Designing a nanobody against a SnoaL-like polyketide cyclase

The target is a SnoaL-like polyketide cyclase from Bacteroidales: MNTNRQLIEQFLQFINTGDAAIGKPIISDDVIFYAPTSPEPMKGFEGYMGVLAMMRGAMPDIQWKIEETISEGDKILVRYTMTGTQTQPLMGMPATGKKICVTAMNIYEFKDGKIIREHGLPDMFSLLMQLGVIPAPGQ

The starting nanobody, numbered sequentially like the target, is: QVQLVESGGGLVQAGGSLRLSCAASGFTSSIVVVAWYRQAPGKEREWVAAINIGTGSTKYADSVKGRFTISRDNAKNTVYLQMNSLKPEDTAVYYCYVIALDTYWGQGTQVTVSA

Predicted complex (target, then binder):
């Protein structure tokens, strides 16, 4: 059974490629995950793939980089830098051609060598400012 | 069907206060960010304030910071803009802008501040 740290490294390969063959062995079929746009927690590996495909579709060059991790018991908090270029519509926002570099913080929970839960919190204001949807704060 | 209804606009003397409301209905996805924009006659629409619905974090344009407060009532799916110490230059149509799975504009509410 892989360590939780090894699972996070393989998960990073999964999200950076969109390759279901990398993610499926390490993610529970019944994974629970939270997305900012969903009023209820979402379920299932197929649902997770759908959200990832939406992100990678809008930003085909999207990449996550692990900046730090904090581990306690069966949970790991990961701080990511997420980079990409918006070349297709995202959340009703037309393609801007702009590059983004945004922080996200995700908590992962593990059981029996698999990810069973993800709760993420992206820096939405930073994303919207970099896409030009809202202006950056003044001085 | 998604609907945004702004209210609370009107005529007020300089130094007065108004509270704008943006009531959202018909959403099947969570609202992520709500912003207020305003547009004065002959000018471009400008951003005023924004709130992250999930975290409660807020941002303000420099021209309104300290005078305006954006807030939320998630149970009512409503966002407010409390406008204090109003000035004639605050005269504009105020628009609610909602970011969810898609983006939406309200119809606008007129605010007029007399000298």

All structures and outcomes here are computational predictions, untested by experiment.

What does K59P do, given that the binder's Lys59, in CDR2, lies against the target's Phe125 and Met129? The design scores far below the start, with no reliable binding pose. Proline probably cannot replace lysine's long reach, and it may distort the backbone.

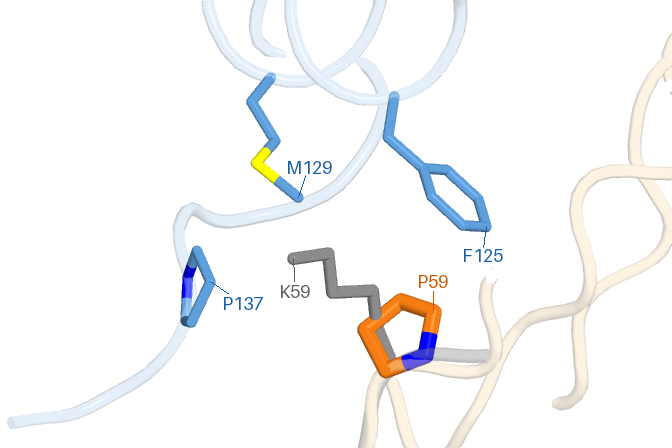
K59P overlaid on the earlier pose near Phe125 and Met129, with the old side chain gray, the new one orange and target residues blue. These views use one predicted model apiece and draw its polar contacts as dashes; the discussion ignores those that don't recur across predictions.

How about V33I/I51V/S57L? Val33 in CDR1 rests on the target's Phe125 and Leu128, while Ile51 and Ser57 in CDR2 only graze Phe125. This ranks worse than the start. Leu57 now packs against Phe125 and the other contacts hold, so the contacts do not explain the drop.

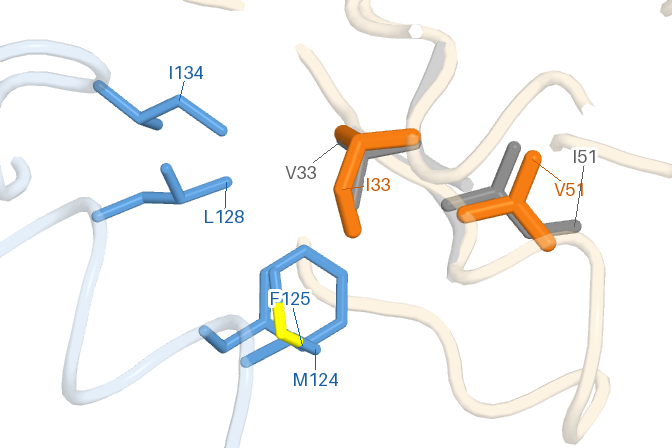
V33I and I51V near the target's Phe125 and Leu128.

What follows from Y97W, which enlarges a CDR3 ring that sits against the target's Val133? Predicted affinity increases, and this becomes the working design. Trp97 has the same partner, and its broader ring may cover that hydrophobic side chain more fully.

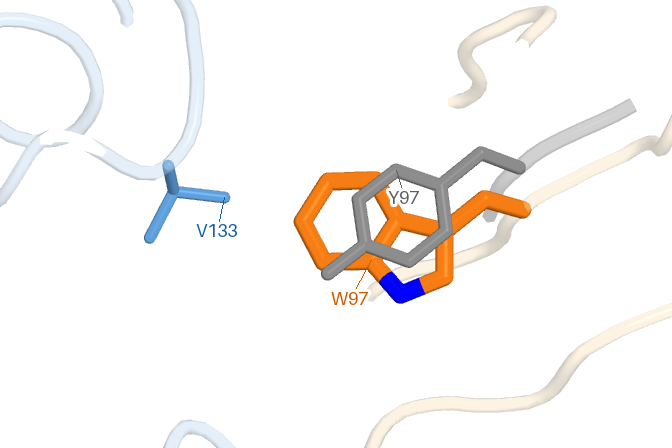
Y97W beside the target's Val133.

Now, what about S29D/S30G/T103S? In CDR1, Ser29 brushes the target's Thr37 and Pro39, while Ser30 lies against Thr37 and Ser38 and hydrogen-bonds to both backbones. Thr103 in CDR3 touches the target's Gly92 and bonds to its backbone.

The design ranks better, and all three edits are carried forward. Asp29 stays peripheral, and Gly30 keeps only the backbone-to-backbone bond with Thr37. Ser103 retains Gly92 and adds a backbone bond to the target's Met91, while the binder's Val32 gains Met91 and Trp97 gains Met93. A closer fit to that methionine loop may be the benefit, though no single edit can be credited.

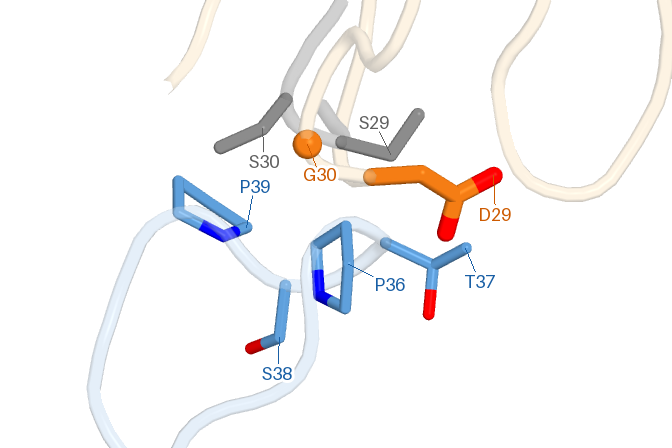
S30G and S29D along the target's Pro36 to Pro39.

Where does V33I/W97Y lead, with Val33 on the target's Phe125 and Leu128, and Trp97 on its Met93 and Val133? It scores above the working design and takes its place. Ile33 keeps both partners and Tyr97 makes only light contact, but the binder's Ile99 now reaches Met93, and Ser103 trades its bond to Gly92 for another to Met91. V33I was earlier part of a loss and Y97W was a gain, so their value seems to depend on the surrounding residues.

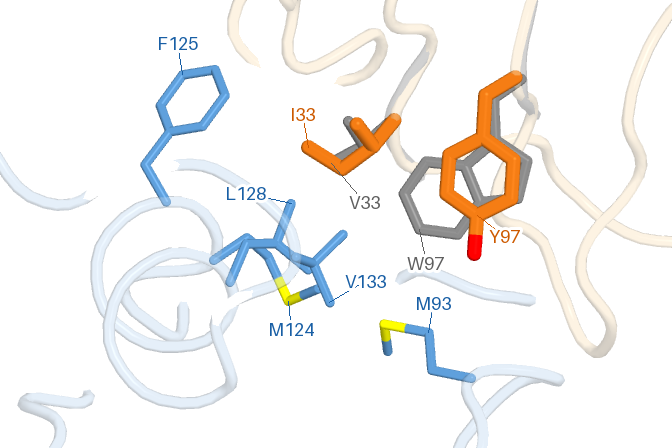
V33I and W97Y with the target's Met93, Phe125, Leu128 and Val133.

What would you expect from L101F/S103G in CDR3? Leu101 skims the target's Thr37, Met54, Met91 and Gly92, and Ser103 is hydrogen-bonded to Met91. Predicted affinity decreases sharply. Phe101 settles against Met54, but Gly103 makes no hydrogen bonds to the target and Ile99 loses Met93. The new packing apparently cannot make up for a looser hold on the methionine loop.

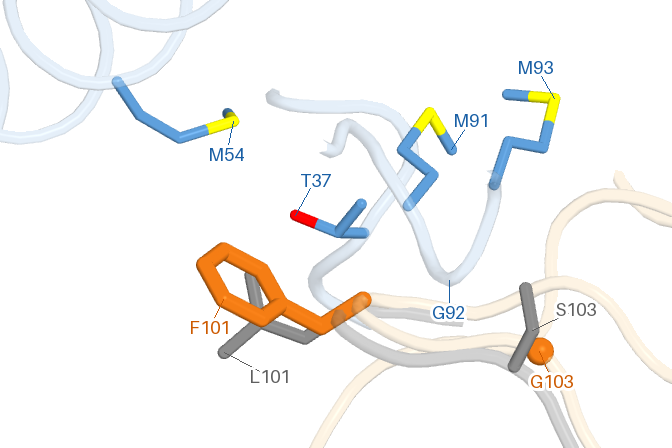
L101F and S103G near the target's Met54, Met91 and Gly92.

And V32L alone, where Val32 nestles among the target's Pro36, Thr37, Met91 and Met124? The design ranks worse. Leu32 keeps only Pro36 and Met124, which suggests that compact valine fits this hollow better than a longer side chain.

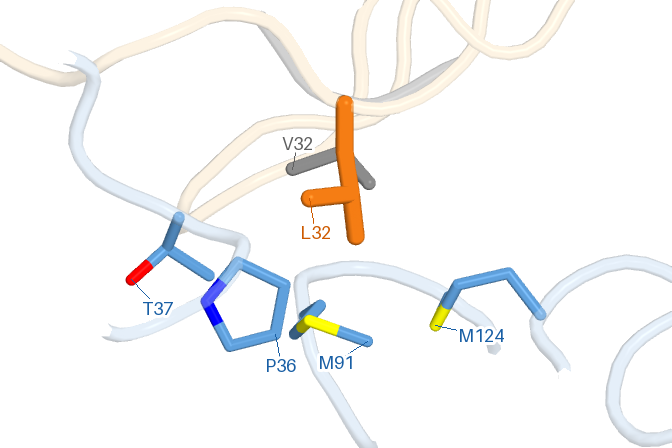
V32L among the target's Pro36, Thr37, Met91 and Met124.

How does CDR2 respond to I51V/N52T/T58I? Asn52 lies against the target's Phe125, which Ile51 and Thr58 hardly reach. The result is far below the working design. Those contacts persist and the binder's Thr55 even gains the target's Leu121, so the cause is not evident at the interface.

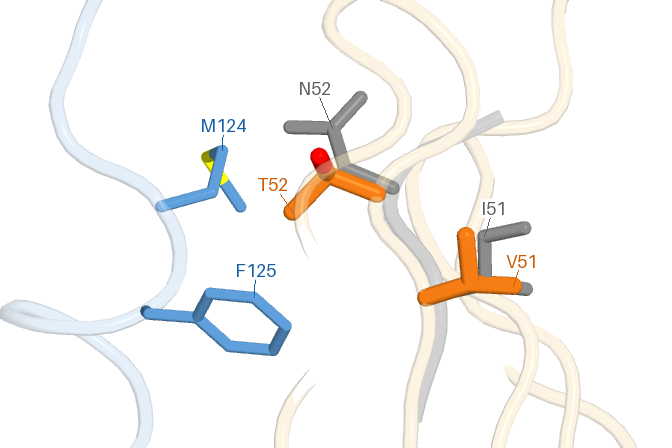
N52T and I51V near the target's Met124 and Phe125.

What happens with D29Y/S103D, when Asp29 lightly touches the target's Thr37 and Pro39 and Ser103 bonds to its Met91? The design ranks far worse, and no dependable pose emerges. A negative charge may sit badly beside the backbone carbonyls of the methionine loop, although Tyr29 could also be responsible.

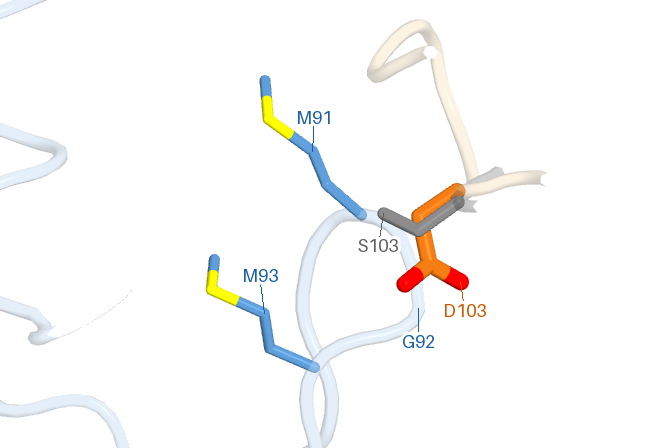
S103D beside the target's Met91, Gly92 and Met93.

How does V32L/T58F compare? Val32 again starts in its hollow, and Thr58 is at the fringe of the target's Phe125. Predicted affinity decreases. Leu32 this time loses the target's Met124, Gly30 loses its bond to Thr37, and Phe58 stays marginal. Since V32L also ranks worse alone, leucine is the likely cause.

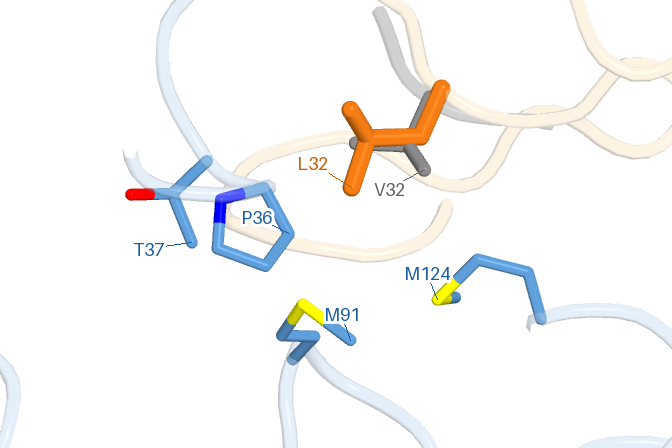
V32L with the target's Pro36, Thr37, Met91 and Met124.

What of G30T/V32M/D102F? Gly30 bonds to the target's Thr37, Val32 fills the neighbouring hollow, and Asp102 in CDR3 grazes the target's Met91 and Gly92. This scores far below the working design and cannot be placed with confidence. All three side chains grow, so crowding is plausible, but their effects cannot be separated.

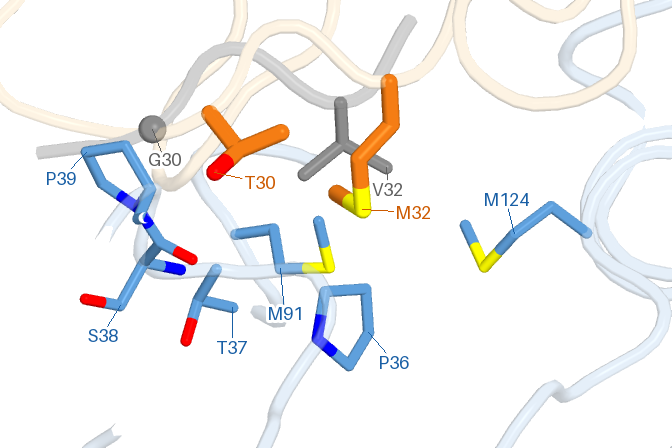
V32M and G30T near the target's Pro36, Thr37, Met91 and Met124.

What does a negative charge do in T58D, where Thr58 scarcely meets the target's Phe125? The design ranks about the same, and the working design keeps Thr58. Asp58 is just as remote, so this side chain probably contributes little to the interface.

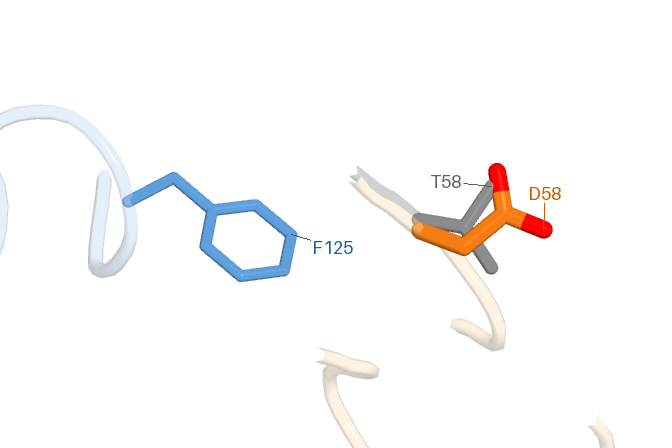
T58D near the target's Phe125.

How will V32I/N52D/S103T fare? Val32 touches the target's Pro36, Thr37, Met91 and Met124, Asn52 touches Phe125, and Ser103 bonds to Met91. Predicted affinity decreases greatly. Asp52 stays on Phe125 and Thr55 gains Leu121, but Ile32 loses Met91 and Thr103 loses the hydrogen bonds. The binder's Ile99 also lets go of Met91 and Met93, and its Trp47 of Ile134. Small additions of bulk may be enough to push the methionine loop away.

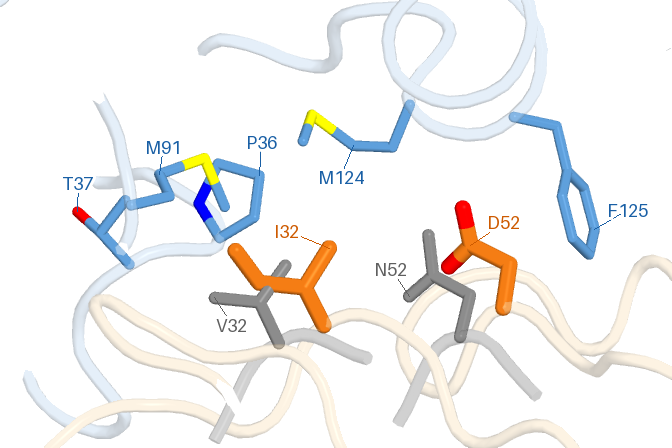
V32I and N52D near the target's Met91, Met124 and Phe125.

What comes of D29L/D102L, which replaces one aspartate skimming the target's Thr37 and Pro39 and another skimming its Met91 and Gly92? It ranks far worse, without a trustworthy pose. Such faint contacts explain little, but one or both aspartates may help shape the binder's loops or keep an exposed edge polar.

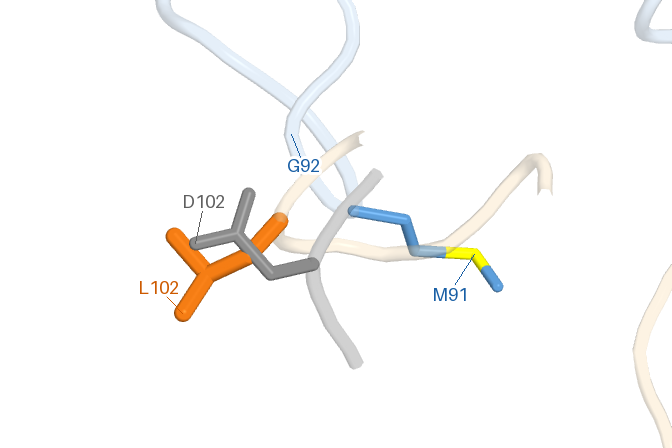
D102L overlaid on the earlier pose beside the target's Met91 and Gly92.

And I99A/D102E? Ile99 in CDR3 presses against the target's Met91, Met93 and Leu128, while Asp102 is at the rim. The design scores far below the working design, and its pose is uncertain. Glutamate preserves the charge, whereas alanine removes a hydrophobic link between the target's loop and helix. That makes I99A the likelier cause, though it is not tested alone.

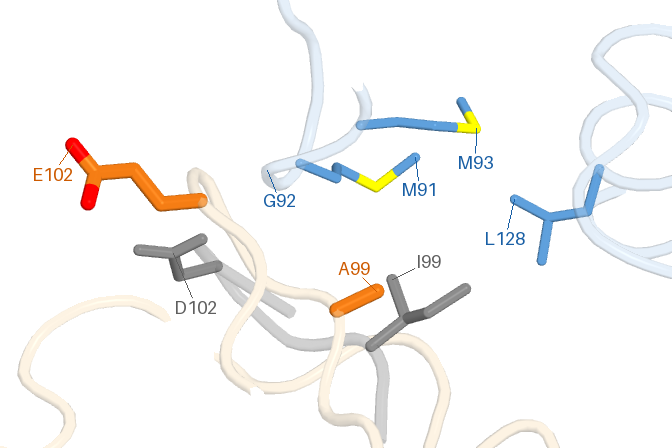
I99A and D102E near the target's Met91, Gly92, Met93 and Leu128.

What is the effect of G30K/N52S/Y97H? Gly30 bonds to the target's Thr37, Asn52 meets its Phe125, and Tyr97 brushes its Met93 and Val133. There is a large decrease in predicted affinity. Lys30 keeps the bond and spreads over Thr37, Ser38 and Pro39, Ser52 stays on Phe125, and His97 only grazes Val133. Meanwhile Val32 loses Met91, Ile99 loses Met93, and Ser103 shifts a bond from Met91 to Gly92. Once more, contact gained elsewhere seems not to offset losses at the methionines.

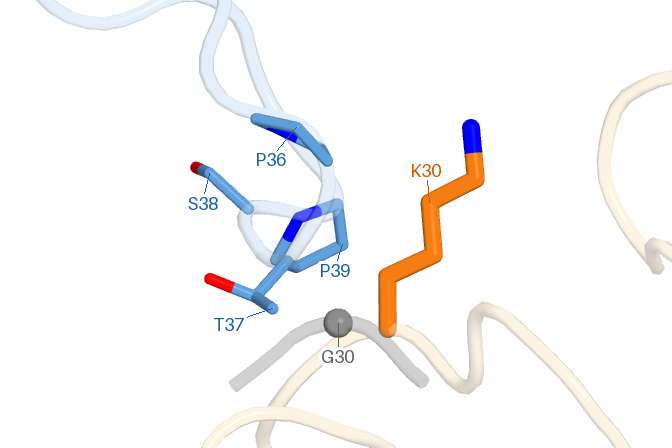
G30K along the target's Pro36 to Pro39.

What about D29F/S57W/D102I? Asp29 lies near the target's Thr37 and Pro39, Ser57 near its Phe125, and Asp102 near its Met91 and Gly92, all in light contact. The design ranks far worse and has no convincing pose. Making the polar rim larger and more hydrophobic may disturb the loops, though the individual culprit is unknown.

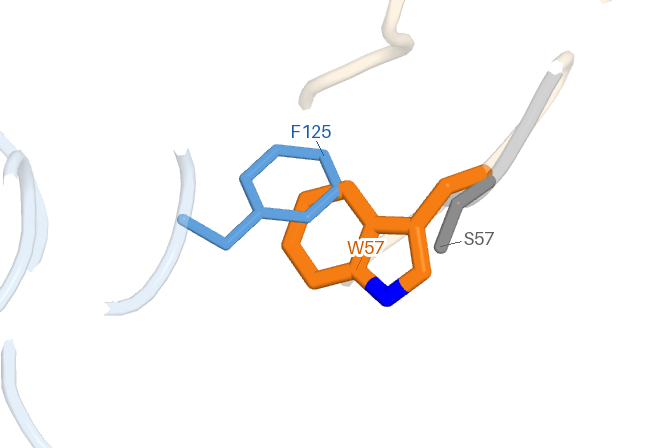
S57W overlaid on the earlier pose beside the target's Phe125.

The best design overall is the working design, which ranks far better than the start and has a confidently predicted interface. It carries S29D/S30G/V33I/T103S, with position 97 back to tyrosine: QVQLVESGGGLVQAGGSLRLSCAASGFTDGIVIVAWYRQAPGKEREWVAAINIGTGSTKYADSVKGRFTISRDNAKNTVYLQMNSLKPEDTAVYYCYVIALDSYWGQGTQVTVSA

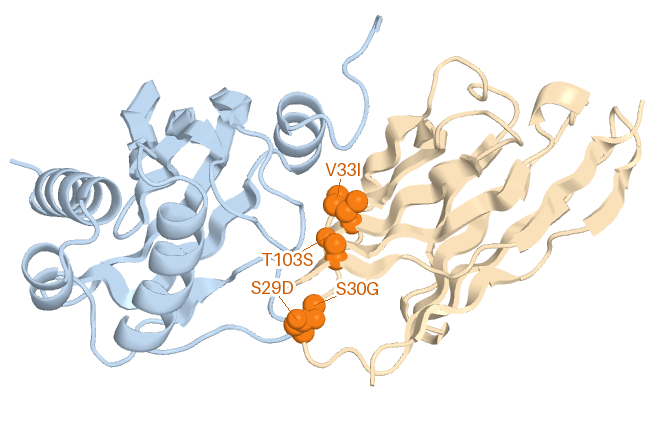
The final complex, with the target pale blue, the binder pale orange and the side chains that differ from the start as orange spheres.

So what does this target want? The predictions favor a snug, largely hydrophobic fit. The target's Phe125, Leu128 and Met129 are covered by the binder's Ile33, Ala50, Asn52 and the long side chain of Lys59. Framework Tyr37 hydrogen-bonds to the backbone of the target's Val133, and Trp47 lies against its Ile134 and Pro135. Compact Val32 fills the hollow by the target's Pro36 and Met124, while Gly30 bonds backbone to backbone with Thr37. The target's loop from Met91 to Met93 appears especially important, held by hydrophobic Ile99 and small, hydrogen-bonding Ser103.

The predictions disfavor proline at binder position 59 and leucine at 32, while aspartate is tolerated at 58. Less certainly, because these edits come only in combinations, they favor keeping Asn52, Ile99 and Ser103, and avoiding hydrophobic replacements for Asp29 and Asp102. Extra contact at the edges is not enough on its own, least of all when the hold on Met91 and Met93 loosens.